The starting design is a 63-residue minibinder that lays two helices against a Legionella protein with a bacterial immunoglobulin-like domain.

Starting design: DSAAERFQEEMRELYRELEKELEEYEKGKISEEELERIIMEIFSDMIEMAAFFLAAIAEEEQQ

Target: MKKRIPGIFGFGLILLSALGNAGTQPKFSIINTVRPPALIAPGDIVGAQYLVTNNTLITRELTLVPLTGVQQITAGPNACQNPFVLAHGQSCFLNLVFNSNFANGVHNGPEICKTVAGGGNVPSQFLCSQPSRTDLLNITVQ

Backbone model:
């Protein structure tokens, strides 16, 4: 089977992440606090919000993995910046906007990763967390 | 460039972080308890990276 279709490629990465995280707490919990509508019209712009917590024992610098059509908003109370730093047990609000002018939907993420050394906003390819399956972004444009 | 090259590079970064923290401990800038927490977390990072990398290789071989 070919795996170069964008949705299938993203599905494969989700499955690998689930296998790596089975039976353990995620390093970074990402809990949906404001749900976007699941169905929107073309041209609609909708918001979502997540509470991100550093469950690791040390201070971490974290960044959001880019998703087409999704923009992070860094304004607001206790808003996660980009990148953002969380001490052990600290949290911030990941404020997101999905703009349907730039994508036909989003069905994964948000994914938060440790930054790589010297990279600023460059996410690690390995040390990442995603929301639970039911909290993943899931927006269809019709 | 490749998943193996990225894995090696990020693993080297974790080793460098460990060496830096050991140096900070020797200088008295962090306590033994802080060093133990850092070592445990870096080791946990290394294990998680290895598990993810092996899973990625296994998926590629199935294609």
């Amino acid at each position: 089977m070919k795996k170069r279709i964008p949705g299938i490629f993203g599905f494969g990465l989700i499955l690998l992440s689930a296998l790596g995280n089975a039976g353990t707490q995620p390093k970074f919990s990402i809990i949906n606090t404001v749900r976007p509508p699941a169905l929107i019209a073309p041209g609609d712009i909708v918001g979502a919000q997540y509470l991100v917590t550093n469950n690791t024992l040390i201070t971490r610098e974290l960044t959001l993995v880019p998703l087409t059509g999704v923009q992070q908003i860094t304004a607001g109370p206790n808003a996660c910046q980009n990148p953002f730093v969380l001490a052990h047990g600290q949290s911030c609000f990941l404020n997101l906007v999905f703009n349907s002018n730039f994508a036909n939907g989003v069905h994964n993420g948000p994914e938060i990763c440790k930054t790589v050394a010297g990279g600023g906003n460059v996410p690690s390819q390995f040390l990442c967390s995603q929301p639970s399956r039911t909290d993943l972004l899931n927006i269809t444009v019709q | 460039d490749s998943a193996a090259e990225r894995f090696q590079e990020e693993m080297r970064e974790l080793y460098r972080e460990l060496e830096k923290e050991l140096e900070e401990y020797e200088k008295g800038k962090i306590s033994e308890e802080e060093l133990e927490r850092i070592i445990m977390e870096i080791f946990s990072d290394m294990i998680e990276m290895a598990a993810f990398f092996l899973a990625a290789i296994a998926e590629e071989e199935q294609q």

All structures and outcomes here are computed predictions, not assay results.

On the binder's helix 1, R6, F7 and E10 gather around the loop carrying target F126. On helix 2, E41 and D45 form salt bridges with target K27 and R60, while M49 rests against target F126 and L127. Each trial mutates the best binder so far, called the parent. Residues belong to the binder unless marked as the target's.

Problem 1. E41W replaces the glutamate bridging target K27 and R60, while A55W and E59Y change helix 2 positions with no steady contact. Does predicted binding get better or worse?

Solution. Much worse, with no reliable pose. Trading a paired charge for a bulky ring is the likely cause, though the mutations are not separated.

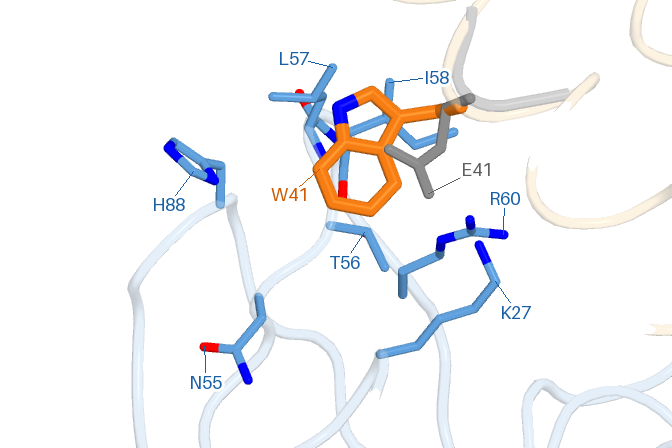
E41W on the parent's pose near target K27, L57 and R60, with the old side chain gray, the new orange and target residues blue. Only one of the repeated predictions is pictured each time, with dashes for its possible hydrogen bonds; the text counts only contacts that most of the models share.

Problem 2. R6S shortens a residue lying against target Q125 and F126, D45E lengthens a partner of target K27 and R60, and F52Y adds a hydroxyl beside target F126. How is the computed favourability of binding affected?

Solution. It goes down. S6 hydrogen-bonds to target Q125, and E45 and Y52 keep the old contacts. However, the pose shifts and E41 loses its bridge to target K27, perhaps because the longer acid alters the spacing.

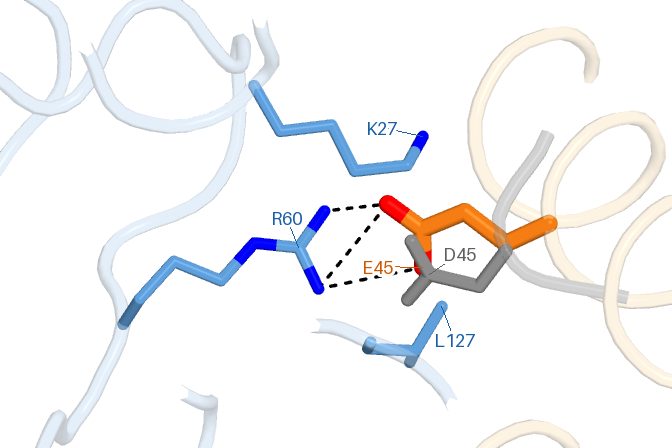
D45E with target K27, R60 and L127.

Problem 3. M49V changes the methionine resting on target F126 and L127. If built, would this variant be expected to outbind the parent?

Solution. Probably not; it would fall far short, and the model finds no convincing placement. Short, branched valine probably cannot reach the surface that flexible methionine covers.

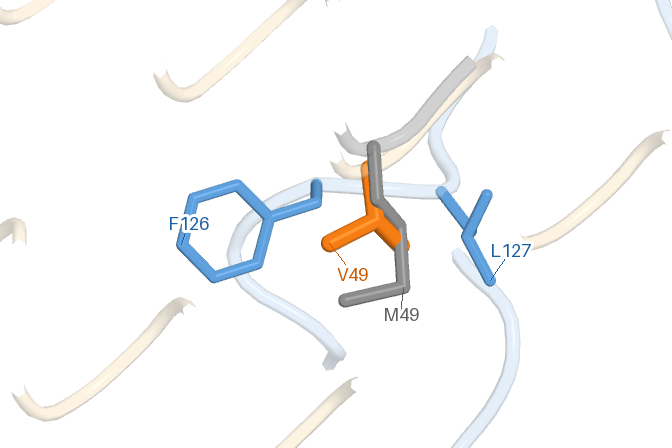
M49V on the parent's pose, with target F126 and L127.

Problem 4. D45V removes an acid paired with target K27 and R60, and A55V alters a position off the interface. What is the predicted consequence?

Solution. Reduced binding. V45 still touches target L127, but its salt bridges are gone and the binder shifts. Hydrophobic contact seems a poor substitute for charge here.

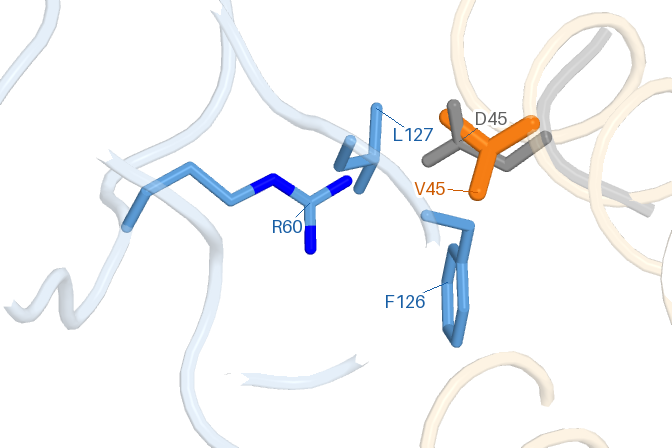
D45V with target R60, F126 and L127.

Problem 5. E41D shortens one partner of target K27 and R60, D45N neutralises the other, and E59Q changes a non-contacting residue. Is modelled binding better or worse?

Solution. Far worse, and no dependable pose emerges. The target's basic patch plausibly needs both reach and charge from these acids.

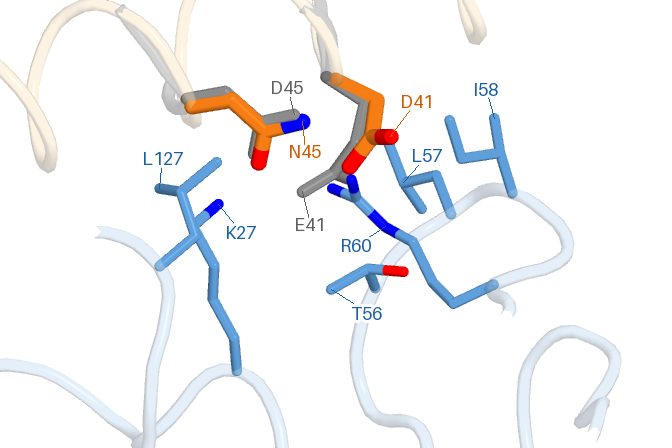
E41D and D45N on the parent's pose, with target K27 and R60.

Problem 6. E10Q neutralises a residue that touches target V116 and F126 and hydrogen-bonds to target S124 and the target Q125 backbone. What happens to the predicted favourability of binding?

Solution. It drops sharply, leaving the pose uncertain. Glutamine is nearly the same size, so the loop probably needs the carboxylate's charge or its paired hydrogen-bond acceptors.

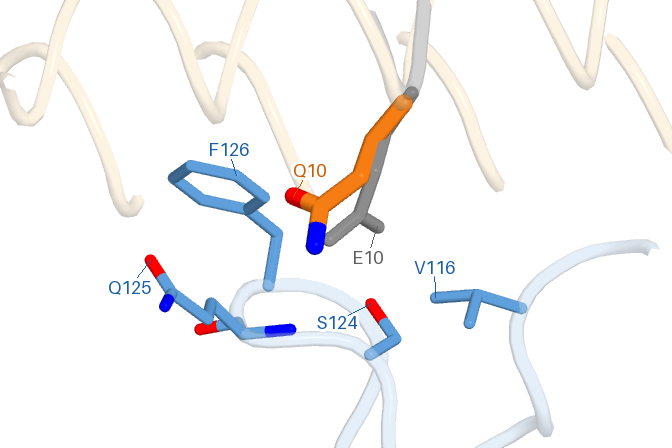
E10Q on the parent's pose, with target S124, Q125 and F126.

Problem 7. F7Y adds a hydroxyl against target F126, E10D shortens the acid bonded to target S124, and Q63R changes the free C-terminus. Would this variant be predicted to beat the parent?

Solution. No, it falls well short and lacks a trustworthy pose. Aspartate may not reach the loop, although the tyrosine could also interfere.

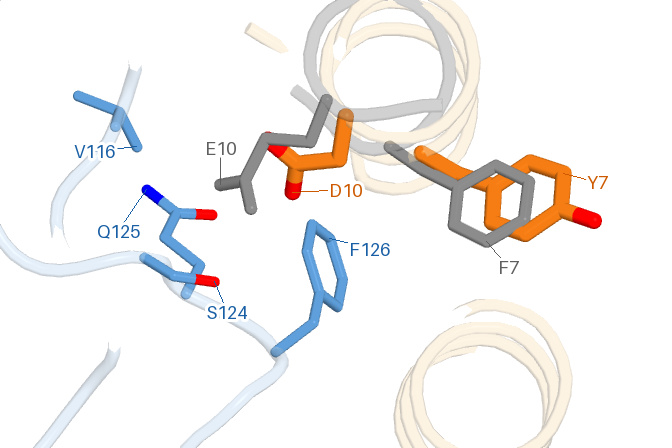
E10D and F7Y on the parent's pose, with target S124 and F126.

Problem 8. A56L enlarges a helix 2 residue that makes no lasting contact with the target. What is the computed effect?

Solution. Enhanced binding, so A56L joins the parent. L56 makes no lasting contact either, so the contacts do not explain the gain.

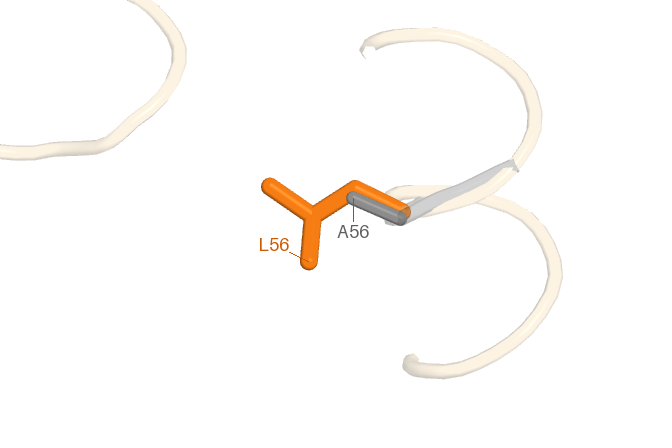
A56L, with no target residue close enough to draw.

Problem 9. R6L replaces the arginine against target Q125 and F126, and L22V shrinks a helix 1 residue that grazes target I5. Does predicted binding improve or worsen?

Solution. It worsens greatly, with no settled pose. The loop may prefer a long polar neighbour at position 6, or valine may weaken helix 1.

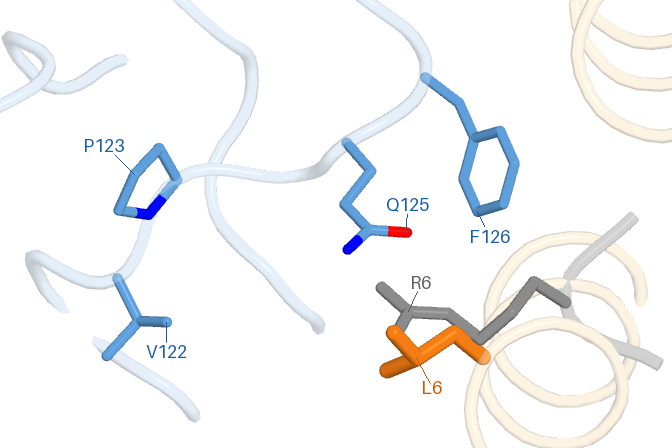
R6L with target Q125 and F126.

Problem 10. A3L enlarges a residue brushing target F126, R6E reverses the charge beside target Q125 and F126, and Y15R changes a non-contacting helix 1 position. How does the modelled favourability of binding respond?

Solution. It falls steeply, and the binder cannot be placed reliably. Losing R6 is a reasonable suspect, as in trials 2 and 9, but none of these isolates it.

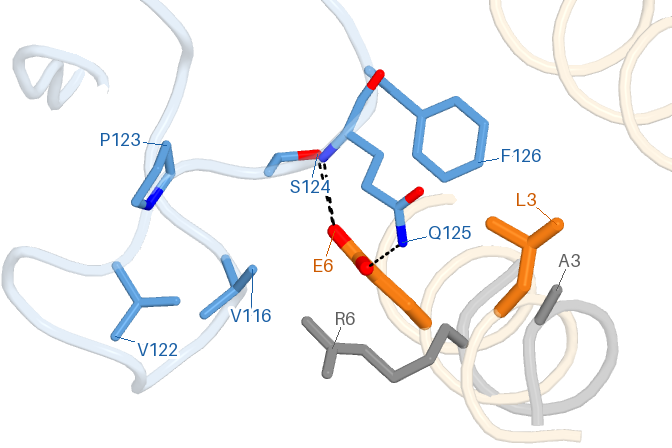
R6E and A3L with target Q125 and F126.

Problem 11. L14D alters a helix 1 residue off the interface, S44N replaces a hydrogen-bond partner of target K27, and I47P replaces a contact with target L19. Is this variant expected to outbind the parent?

Solution. No, it trails far behind, without a credible pose. Proline may break helix 2, aspartate may disturb packing between the helices, and asparagine may fit target K27 poorly.

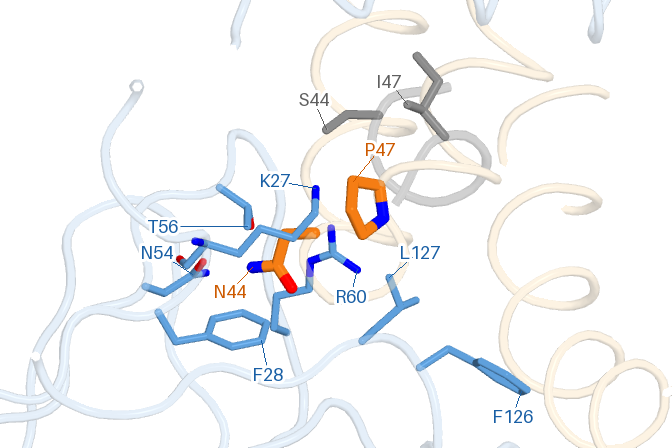
S44N and I47P on the parent's pose, with target K27, R60 and L127.

Problem 12. E21R reverses a helix 1 charge that has no steady target partner. What consequence is predicted?

Solution. Reduced binding. R21 hydrogen-bonds to the backbone of target L57, but the pose shifts and both R6 and F7 leave target F126. The new bonds, including a bridge from E10 to target K114, apparently do not repay the lost packing.

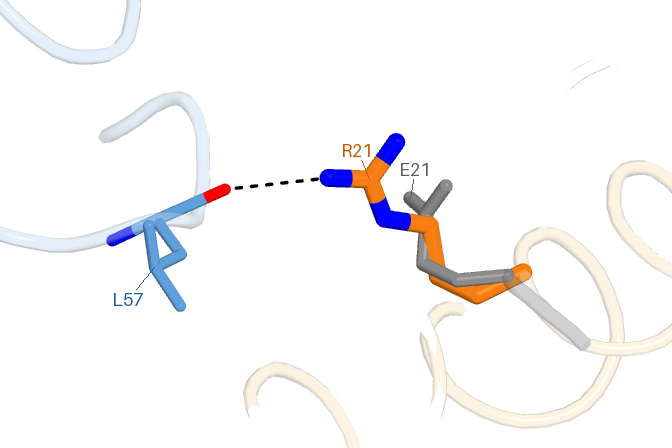
E21R with target L57.

Problem 13. A3L, alone this time, enlarges the alanine that brushes target F126. Does computed binding get better or worse?

Solution. Most likely neither, and the parent stays. L3 settles against target F126 as the pose shifts, with no evident benefit. This points toward R6E or Y15R as the trouble in trial 10.

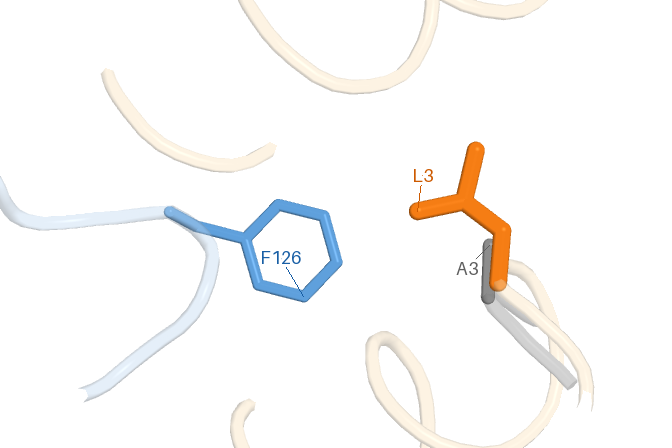
A3L with target F126.

Problem 14. E19I and E26R replace helix 1 glutamates that make no steady target contact. How is the predicted favourability of binding affected?

Solution. It is essentially unaffected, and neither mutation is kept. The new residues also stay off the target, which probably explains the tolerance.

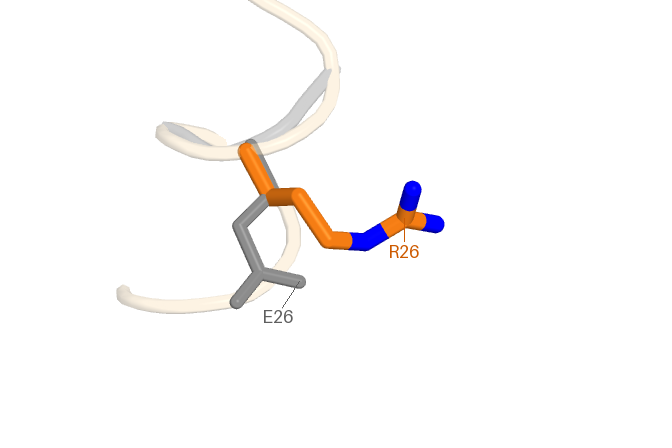
E26R, with no target residue close enough to draw.

Problem 15. L18F enlarges a non-contacting helix 1 residue, and R37A trims a helix 2 arginine that now only skims target L57. Would this variant be expected to beat the parent?

Solution. No, it would fall far short. F18 stays off the target and A37 still skims target L57, so the contacts offer no explanation.

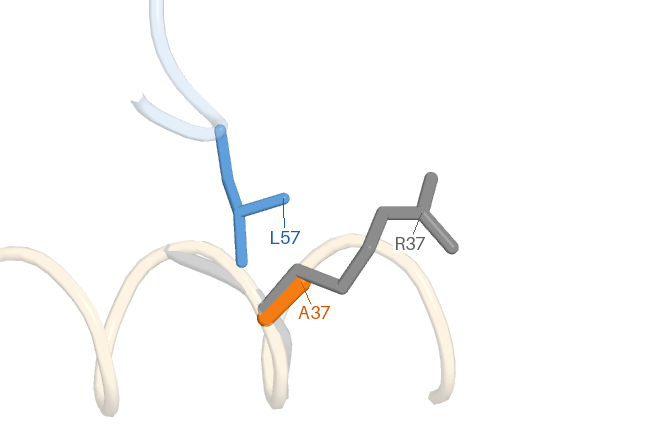
R37A with target L57.

Problem 16. Y15R and L18F change neighbouring turns of helix 1, neither in steady contact with the target. What is the modelled effect?

Solution. Greatly reduced binding. Neither new residue engages the target, but M40 loses its contact with target L57. L18F is shared with trial 15, so its ring may disturb helix packing in this parent.

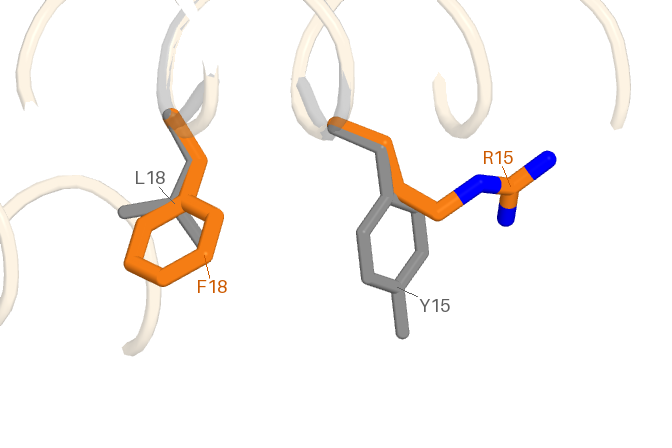
Y15R and L18F, with no target residue close enough to draw.

Problem 17. Y15R, off the interface, comes with E48Q, which neutralises a residue against target K27 and L127, and F52V, which shrinks one against target F126. Is predicted binding better or worse?

Solution. Better, most likely, and all three join the parent. In a shifted pose, Q48 keeps its packing and adds a hydrogen bond to the target F126 backbone. V52 still touches target F126, and R15 has no steady partner. An amide can donate a hydrogen bond where a carboxylate cannot, which may help, but no single mutation can take the credit.

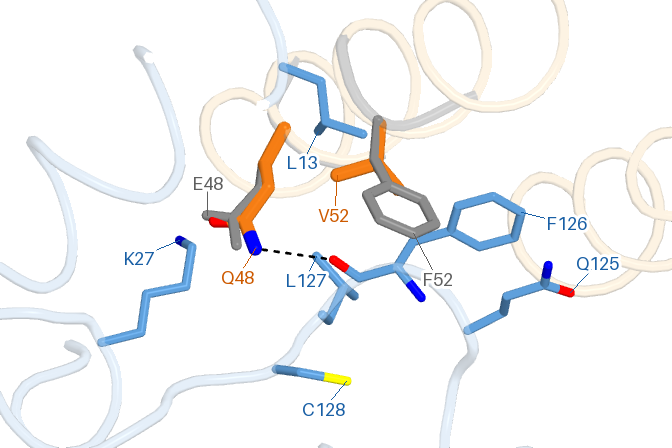
E48Q and F52V with target K27, F126 and L127.

Problem 18. L18F and E21R are combined, at helix 1 positions that have no steady target contact in this parent. What happens to the computed favourability of binding?

Solution. It goes up, and both are kept. R21 hydrogen-bonds to the target L57 backbone, while F18 stays off the target. As the pose shifts, E10 bridges to target K114 and M40 meets target I14 and L15, although R6 and E10 give up some loop packing. Both mutations appeared in losing variants earlier, so their effect seems to depend on each other or on the changed parent.

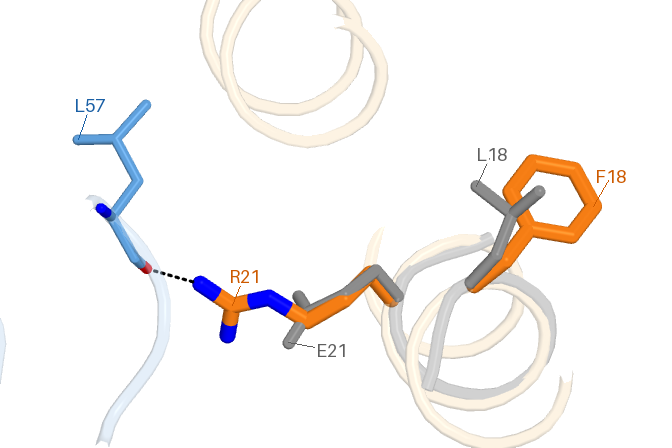
E21R and L18F with target L57.

The best design comes from trial 18 and carries Y15R, L18F, E21R, E48Q, F52V and A56L. It is predicted to bind far better than the start, with a confidently modelled interface.

Final design: DSAAERFQEEMRELRREFEKRLEEYEKGKISEEELERIIMEIFSDMIQMAAVFLALIAEEEQQ

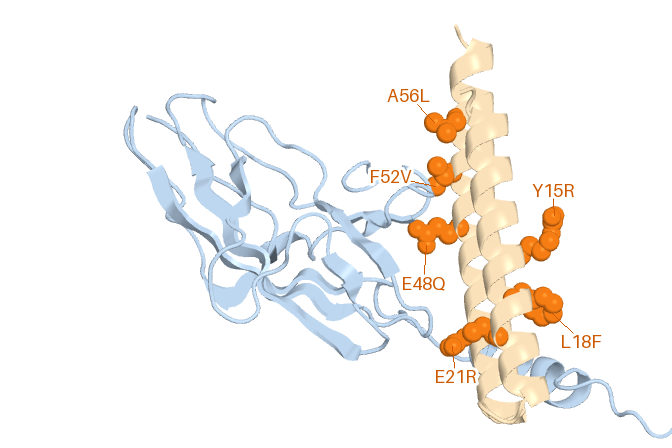
The final complex, with the target pale blue, the binder pale orange and side chains that differ from the start as orange spheres.

For this target, the predictions favour acidic anchors on both helices. E41 and D45 pair with target K27 and R60, supported by the hydrogen bond from S44, and every variant changing either acid fares worse, though always alongside other mutations. E10 meets target K114 and S124 in the final pose, and in the starting design even glutamine cannot replace it.

The predictions also favour enclosing target F126 and L127. This takes a long hydrophobic side chain at position 49, with R6, F7, a neutral Q48 and the aliphatic V52 and L56 around it; L56 does reach the target in the final pose. Further along, R21 bonds to the target L57 backbone, I39 touches target F11, and M40 covers target F11, I14 and L15.

The models argue against neutralising or resizing the anchoring acids, shortening M49 to valine and, less certainly, replacing R6 or putting proline inside a helix. Mutations at positions 18 and 21 are best judged in combination, on the parent that will carry them.